# Designing a minibinder against a Nocardioides YbjN domain-containing protein

The target was a YbjN domain-containing protein from Nocardioides.

Target sequence: MDPVRQAVLDYLDGQSWDYDEHDTFIGLNLAGQTGEWPVVFFMPPDTEVLIVYSILPVEVSPEWARNVSSYLTAANFGLSIGSFEVDLAAGPRYGEVRYRTSVELRDVPPSTAIVRNLVDANVATVDAYLSGLLEAAQGRPFESCIADAEGAD

Starting minibinder: QYENADLSAELQQYYFDNGSYWGSLLFLFELAKQLKAVEDGEEEEYSELVKSFISYLKSKGYSDDEIEDFLDEVADAVDDEKRMEEILDEFQER

Folding the sequences together gives this model.
């Protein structure tokens, strides 16, 4: 009887969405304005933390990793909720990019509104920056990518 | 706004090919469900996702026996998160 997990399930059921339930996470796929990608609700064991990850459909080669890192750093600056993360450790997961929103719910009653707010912020931010991320990963200078992502007129 | 989606077999496999942890794990669980559907008689033949993954493994040099063993391990882990994580880790070390 995990109240955080229950709030996630209540939110997803309220959307009438299909999802897959596992011991520490719940997974589904969402389509935003710019594409579609997996979303994971991760509830680390022995915590009252809820993490929402959008797993981004981008390949980051070592050639463009610095440009992508600069793009993501610029994108993160000024965000009020969540952050982009890129894994640059050597290994099979090199270049993985994800967007994380999260909350600590110790002594806070979980609710579907909390879950909805985490997902809304997550997907909206990915929608705003995904196109620029894809271009930065292909070598377009990050300054131009950021200007386009943030300068919608 | 945003809505529930069904990812193409190509996009799901893309995550596996590029080593995404969560994307690969979700792919293996989906693969397991589709394999179990055939084993349980709910489907008469392998899905497009399963067929594409078998072709991918063949293109990487896996033998028919290695592929069969891997798919059996994945199907058996359909309800076992820890075992599926171990299967993914072992595969990525190859």
């Amino acid at each position: 009887m995990d109240p955080v997990r229950q709030a996630v399930l209540d939110y997803l059921d309220g959307q009438s969405w299909d999802y897959d339930e596992h011991d520490t996470f719940i997974g589904l796929n969402l389509a935003g304005q710019t594409g579609e990608w997996p979303v994971v609700f991760f509830m680390p064991p022995d915590t009252e933390v809820l993490i929402v990850y959008s797993i981004l459909p981008v390949e980051v080669s070592p050639e463009w990793a610095r440009n992508v890192s600069s793009y993501l750093t610029a994108a993160n600056f000024g965000l009020s909720i969540g952050s982009f993360e890129v894994d640059l450790a050597a290994g099979p997961r090199y270049g993985e990019v994800r967007y994380r929103t999260s909350v600590e719910l110790r002594d806070v009653p979980p609710s579907t509104a909390i879950v909805r707010n985490l997902v809304d912020a997550n997907v909206a931010t990915v929608d705003a920056y995904l196109s620029g991320l894809l271009e930065a990963a292909q070598g377009r200078p990050f300054e131009s990518c950021i200007a386009d992502a943030e300068g919608a007129d | 706004q945003y809505e529930n989606a069904d990812l193409s077999a190509e996009l799901q496999q893309y995550y596996f090919d590029n080593g995404s942890y969560w994307g690969s794990l979700l792919f293996l669980f989906e693969l397991a469900k589709q394999l179990k559907a055939v084993e349980d008689g709910e489907e008469e033949e392998y899905s497009e996702l399963v067929k594409s993954f078998i072709s991918y493994l063949k293109s990487k040099g896996y033998s028919d026996d290695e592929i069969e063993d891997f798919l059996d391990e994945v199907a058996d882990a359909v309800d076992d998160e820890k075992r599926m994580e171990e299967i993914l880790d072992e595969f990525q070390e190859r």

All structures and binding outcomes described here were predicted by computation, not measured.

## The N-terminal loop and the first helices

The first step changed the binder with Y2R and E3N, and predicted binding was weaker. Y2 had rested against target W17, L30, V119, D120 and V123, hydrogen-bonding to Y11 and D120. Arginine formed a salt bridge with D120 but lost Y11, L30 and V119, suggesting that this largely nonpolar site suits an aromatic ring. N3 kept the backbone hydrogen bond to target A31.

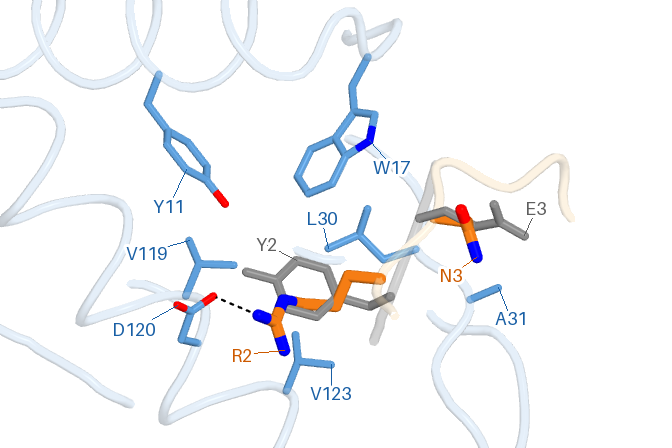
Binder Y2R and E3N near target Y11, W17, A31 and D120, with old side chains gray, new ones orange and target residues blue. Dashes in these pictures mark polar contacts in a single prediction; the text counts only contacts that most of the models share.

Y14H, E30K and E81D together scored below the starting design. In helix 1, the smaller histidine touched target E59 but gave up the tyrosine's contacts with P57 and V58. K30 removed a like-charge pairing with target D20 without forming a lasting contact. The shorter D81, in helix 5, bonded to target H22 and D23 but lost T24 and F25. Lost packing at either site may have contributed.

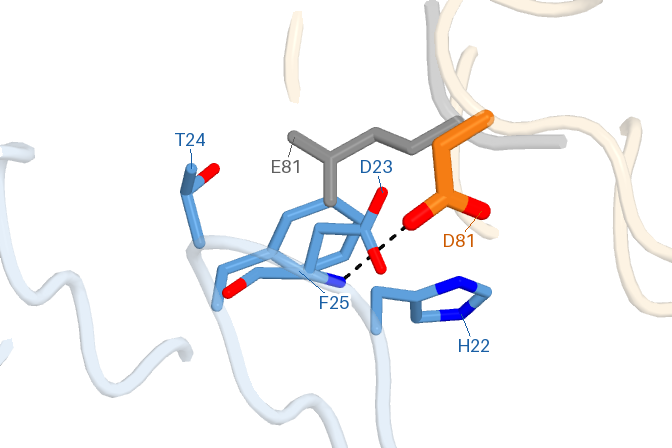
Binder E81D beside target H22, D23, T24 and F25.

A5V with N18R brought a predicted gain and became the working design. Valine, a branched residue suited to an extended backbone, kept the main-chain bond to target N29 and the contacts with L30 and A31, and also reached E36. At the end of helix 1, N18 had only grazed the target, whereas arginine hydrogen-bonded to the backbone of V58. Either change could account for the gain.

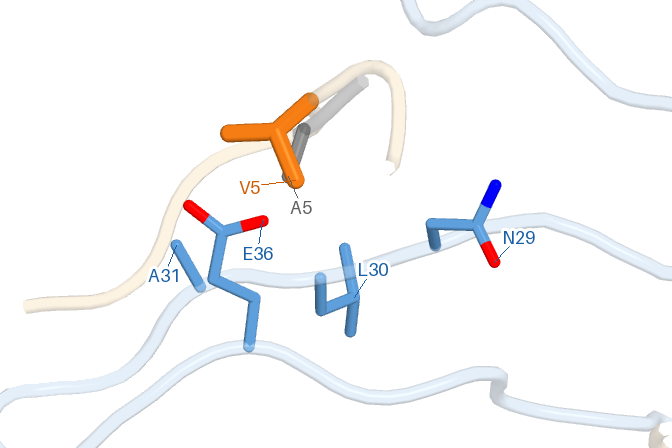
Binder A5V among target N29, L30, A31 and E36.

## Helices 2 and 5 around target D20 to F25

With L25Y and E30R, predicted binding was much weaker. R30 turned an apparent repulsion from target D20 into a salt bridge, and Y25 lay against target F25 as leucine had. Elsewhere, binder L26 gained contacts, but V5, Y14 and W22 lost target E36, P57 and Y53, respectively. The larger side chains may have disturbed the fit, and the salt bridge evidently did not compensate.

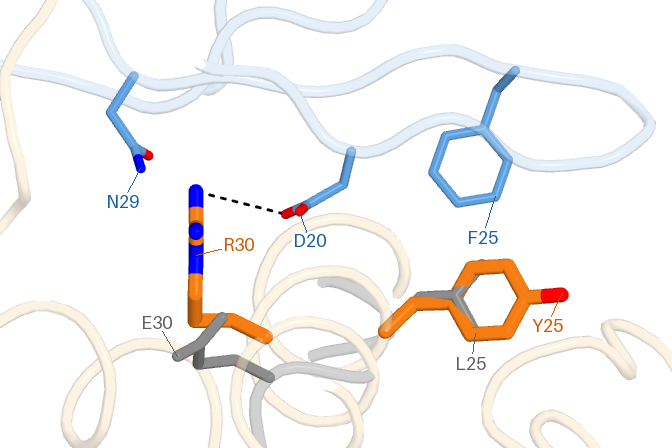
Binder E30R and L25Y with target D20, F25 and N29.

The next step, E3Q with E81R, was predicted to be severely damaging. The model could not place this binder reliably, so its contacts are unknown. E3 had bonded through its backbone, while E81 had fitted against target D23, T24 and F25 and hydrogen-bonded to the first two. Arginine might seem a natural partner for D23, but could have disrupted that arrangement.

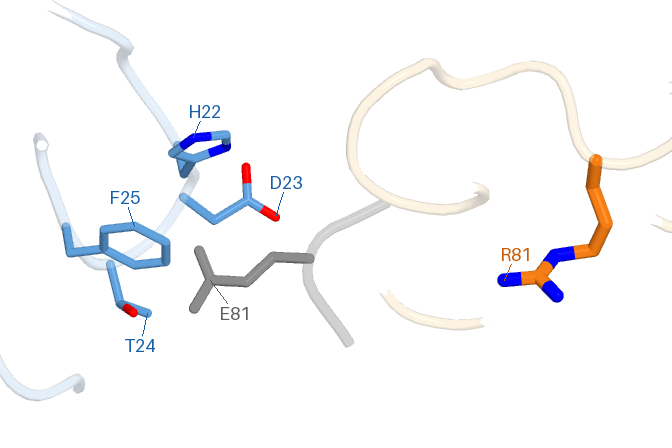
Binder E81R, laid onto the earlier design's pose, near target H22, D23, T24 and F25.

G23S and E30D produced a large predicted loss. Binder G23, in helix 2, had just brushed target I55, and serine also brushed P38. D30 no longer sat close to target D20, while binder Y14 lost target P57. These modest differences do not explain the size of the loss, although serine may crowd a tight spot and aspartate is a poorer helix former than glutamate.

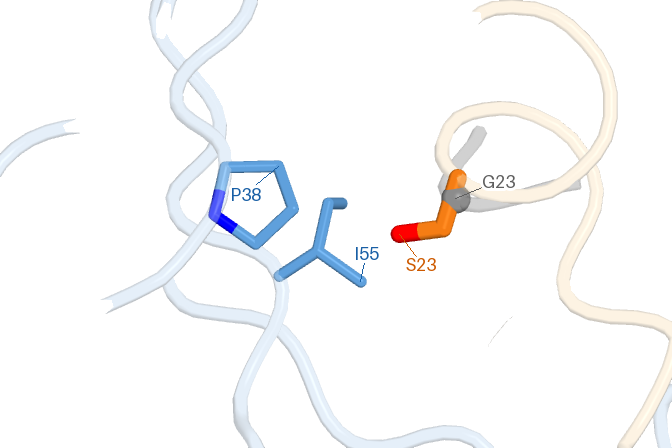
Binder G23S next to target P38 and I55.

## The loop and helix 1 along target W17 to E59

Q1G, N4Q and L11R were together predicted to be advantageous, and all were carried into the working design. The longer Q4 kept target W17 and the bond to the D18 backbone, and traded a bond to N29 for packing against D18 and L28. Position 1 remained in light contact, and position 11 shifted its glancing contact from target E36 to P57. Binder Y14 and Y15 lost backbone bonds to target E59 and I55. The broader packing of Q4 is a plausible source of the gain, though it was not tested alone.

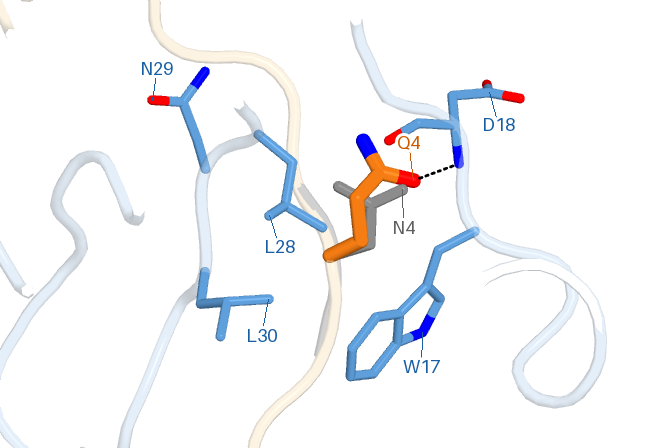
Binder N4Q with target W17, D18, L28, N29 and L30.

The combination of L7D, R11H and D89E was expected to hurt binding. L7 had lain across target N29, E36 and P38. Aspartate kept only N29 and put a negative charge near E36. H11 gained contact with E36, but in helix 5, E89 lost the salt bridge that D89 had made with target R93, despite having the same charge.

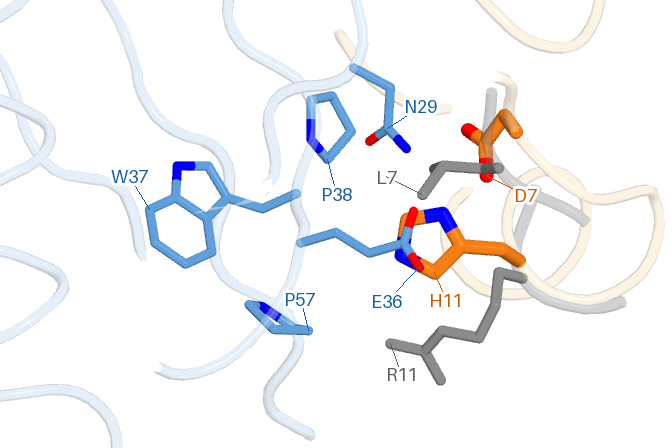
Binder L7D and R11H near target N29, E36, P38 and P57.

E3R, Y46L and E85K left predicted binding about the same. R3 preserved the backbone bond to target A31 and added some packing there. Position 46 made no lasting contact before or after, and K85 only skimmed target T24. The tolerated charge reversal suggests that position 3 works mainly through its backbone, making Y2R and E81R the likelier causes of the earlier losses. The working design was retained.

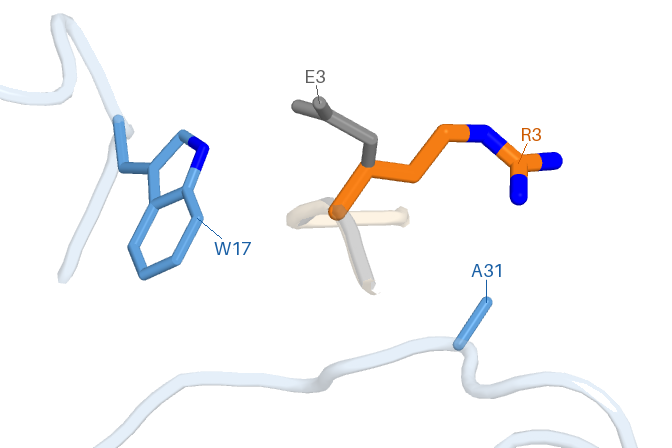
Binder E3R beside target W17 and A31.

## The central hydrophobic patch and its margins

After S20K, W22L and F29Q, the variant scored far below the working design. Binder W22, in helix 2, had spanned target F25, V40, F42, Y53 and I55, whereas leucine reached only F42. Q29 lost the phenylalanine's contacts with target H22 and F25, and K20 lost the serine's hydrogen bond to E96. The binder shifted, and its Y14 came away from target P57 to E59. Removing aromatic bulk probably undermined the core of the interface.

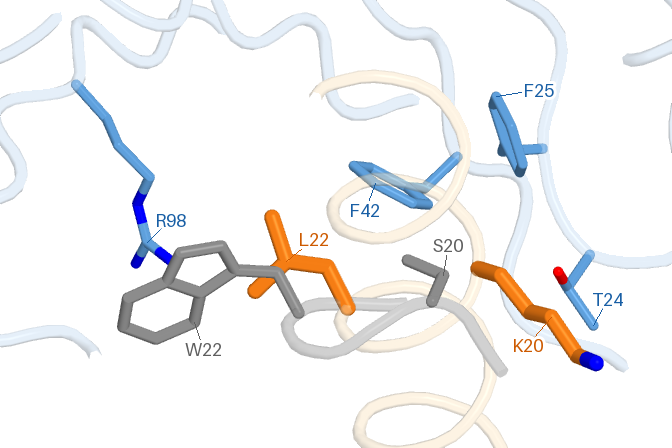
Binder W22L and S20K near target T24, F25, F42 and R98, with the old binder laid onto the new pose.

Pairing L7D with R11Y also gave a predicted loss. D7 again kept target N29 but lost E36 and P38, while the new tyrosine leaned against E36. As in the earlier L7D variant, binder V5 lost target L30 and binder D6 approached the like-charged D18. Since D89 was intact this time, the shared L7D is a likely cause, although both variants also replaced R11.

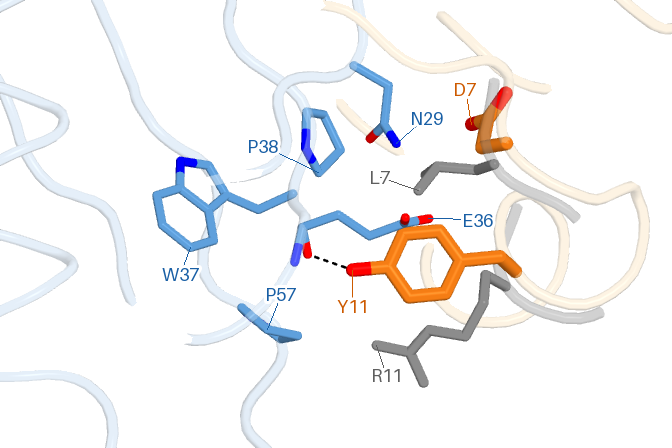
Binder L7D and R11Y near target N29, E36, P38 and P57.

Predicted binding was weaker with L26K, K33F and E81S. K26 made closer contact with target P38 and V40 than leucine had, but brought a charge to a nonpolar surface. F33 could not keep the salt bridge to target D20. S81 bonded to target D23 but, like aspartate before it, lost T24 and F25. Any of these could have contributed.

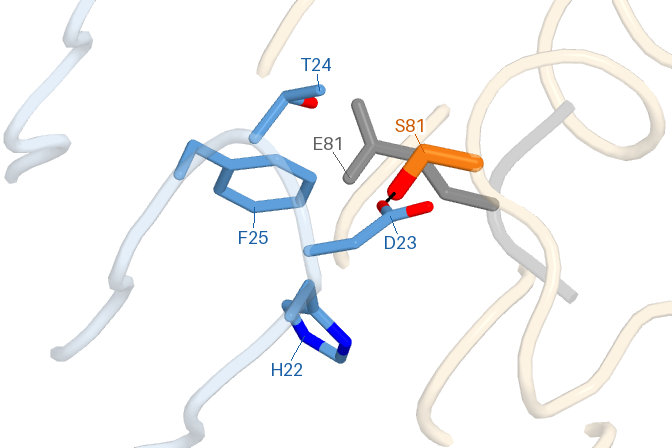
Binder E81S beside target H22, D23, T24 and F25.

## The rim and the outer surface

Y21F with S52Q was predicted to be tolerated, with no clear gain, and neither was kept. At the start of helix 2, F21 preserved the packing against target R93 and the backbone bond to E96, so the tyrosine hydroxyl appeared dispensable. Position 52, in helix 3, had no persistent target contact in either form.

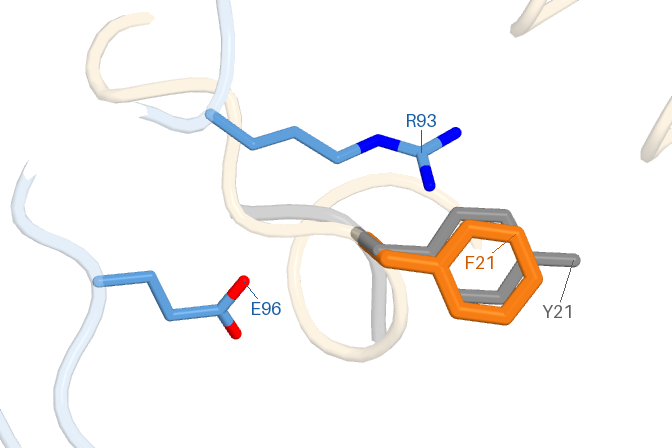
Binder Y21F with target R93 and E96.

S55E and Y62M scored about level with the working design, which again stayed unchanged. These positions, in helix 3 and the following loop, did not engage the target before or after, consistent with their lack of predicted effect.

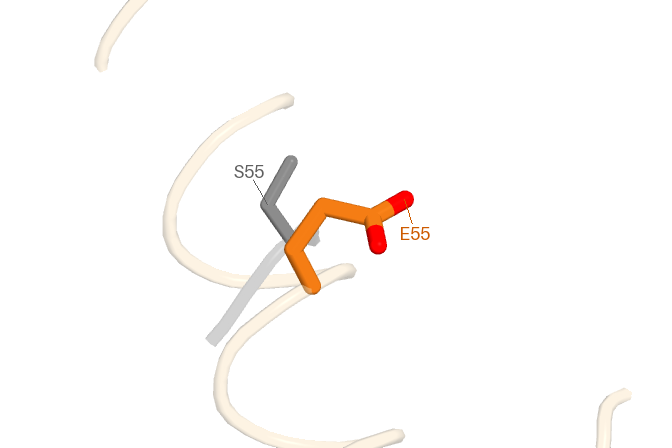
Binder S55E, with no target residue close enough to be drawn.

Q4S together with Q92M caused a large predicted loss. The short serine kept target W17 but lost D18 and L28, including the backbone bond. In helix 5, methionine still touched target P92 but could not replace the glutamine's hydrogen bond to R93. Both changes removed an amide that bonded to the target, and their effects could not be separated.

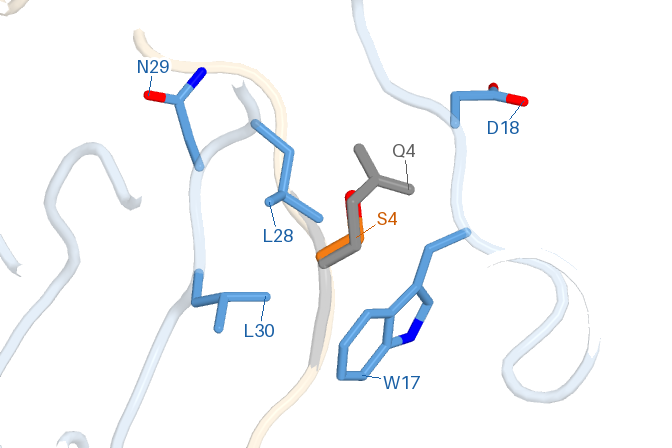
Binder Q4S with target W17, D18, L28, N29 and L30.

## What the target asks of a binder

The best design overall carried Q1G, N4Q, A5V, L11R and N18R. It scored above the start and had a confidently predicted interface.

Final sequence: GYEQVDLSAERQQYYFDRGSYWGSLLFLFELAKQLKAVEDGEEEEYSELVKSFISYLKSKGYSDDEIEDFLDEVADAVDDEKRMEEILDEFQER

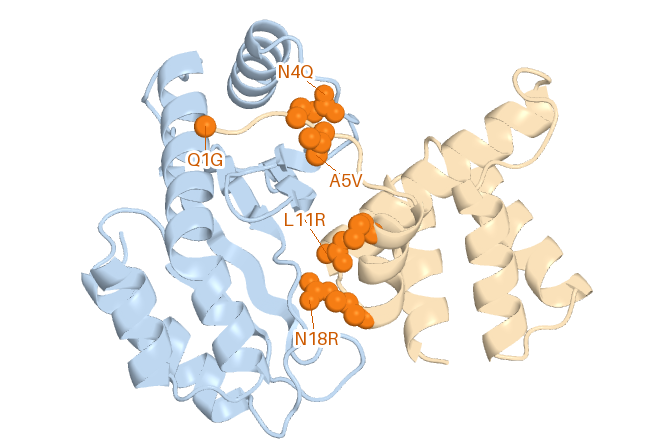
The final complex, with the target pale blue, the binder pale orange and side chains that differ from the start as orange spheres.

Every step combined changes, so preferences at single positions are inferences. In the binder's N-terminal loop, the predictions favor an aromatic Y2 at target W17 and V119, a long polar Q4 at D18 and L28, and nonpolar V5 and L7 near N29 and E36. Position 3 mainly needs to keep its backbone bond to A31.

At the center, they favor a large aromatic W22 over target F25, V40, F42, Y53 and I55, supported by binder L25 and F29, with G23 left small. In helix 1, Y14 and Y15 cover target P57 while R18 reaches the neighboring backbone. Around the edge, they favor keeping binder S20 with target E96, K33 with D20, E81 with D23 to F25, and D89 and Q92 with R93.

The predictions argue against shrinking these anchors, putting charge at binder positions 7 or 26, or choosing residues by charge alone. Binder E30 and E81 both sat near target aspartates, yet every variant that replaced either had weaker predicted binding.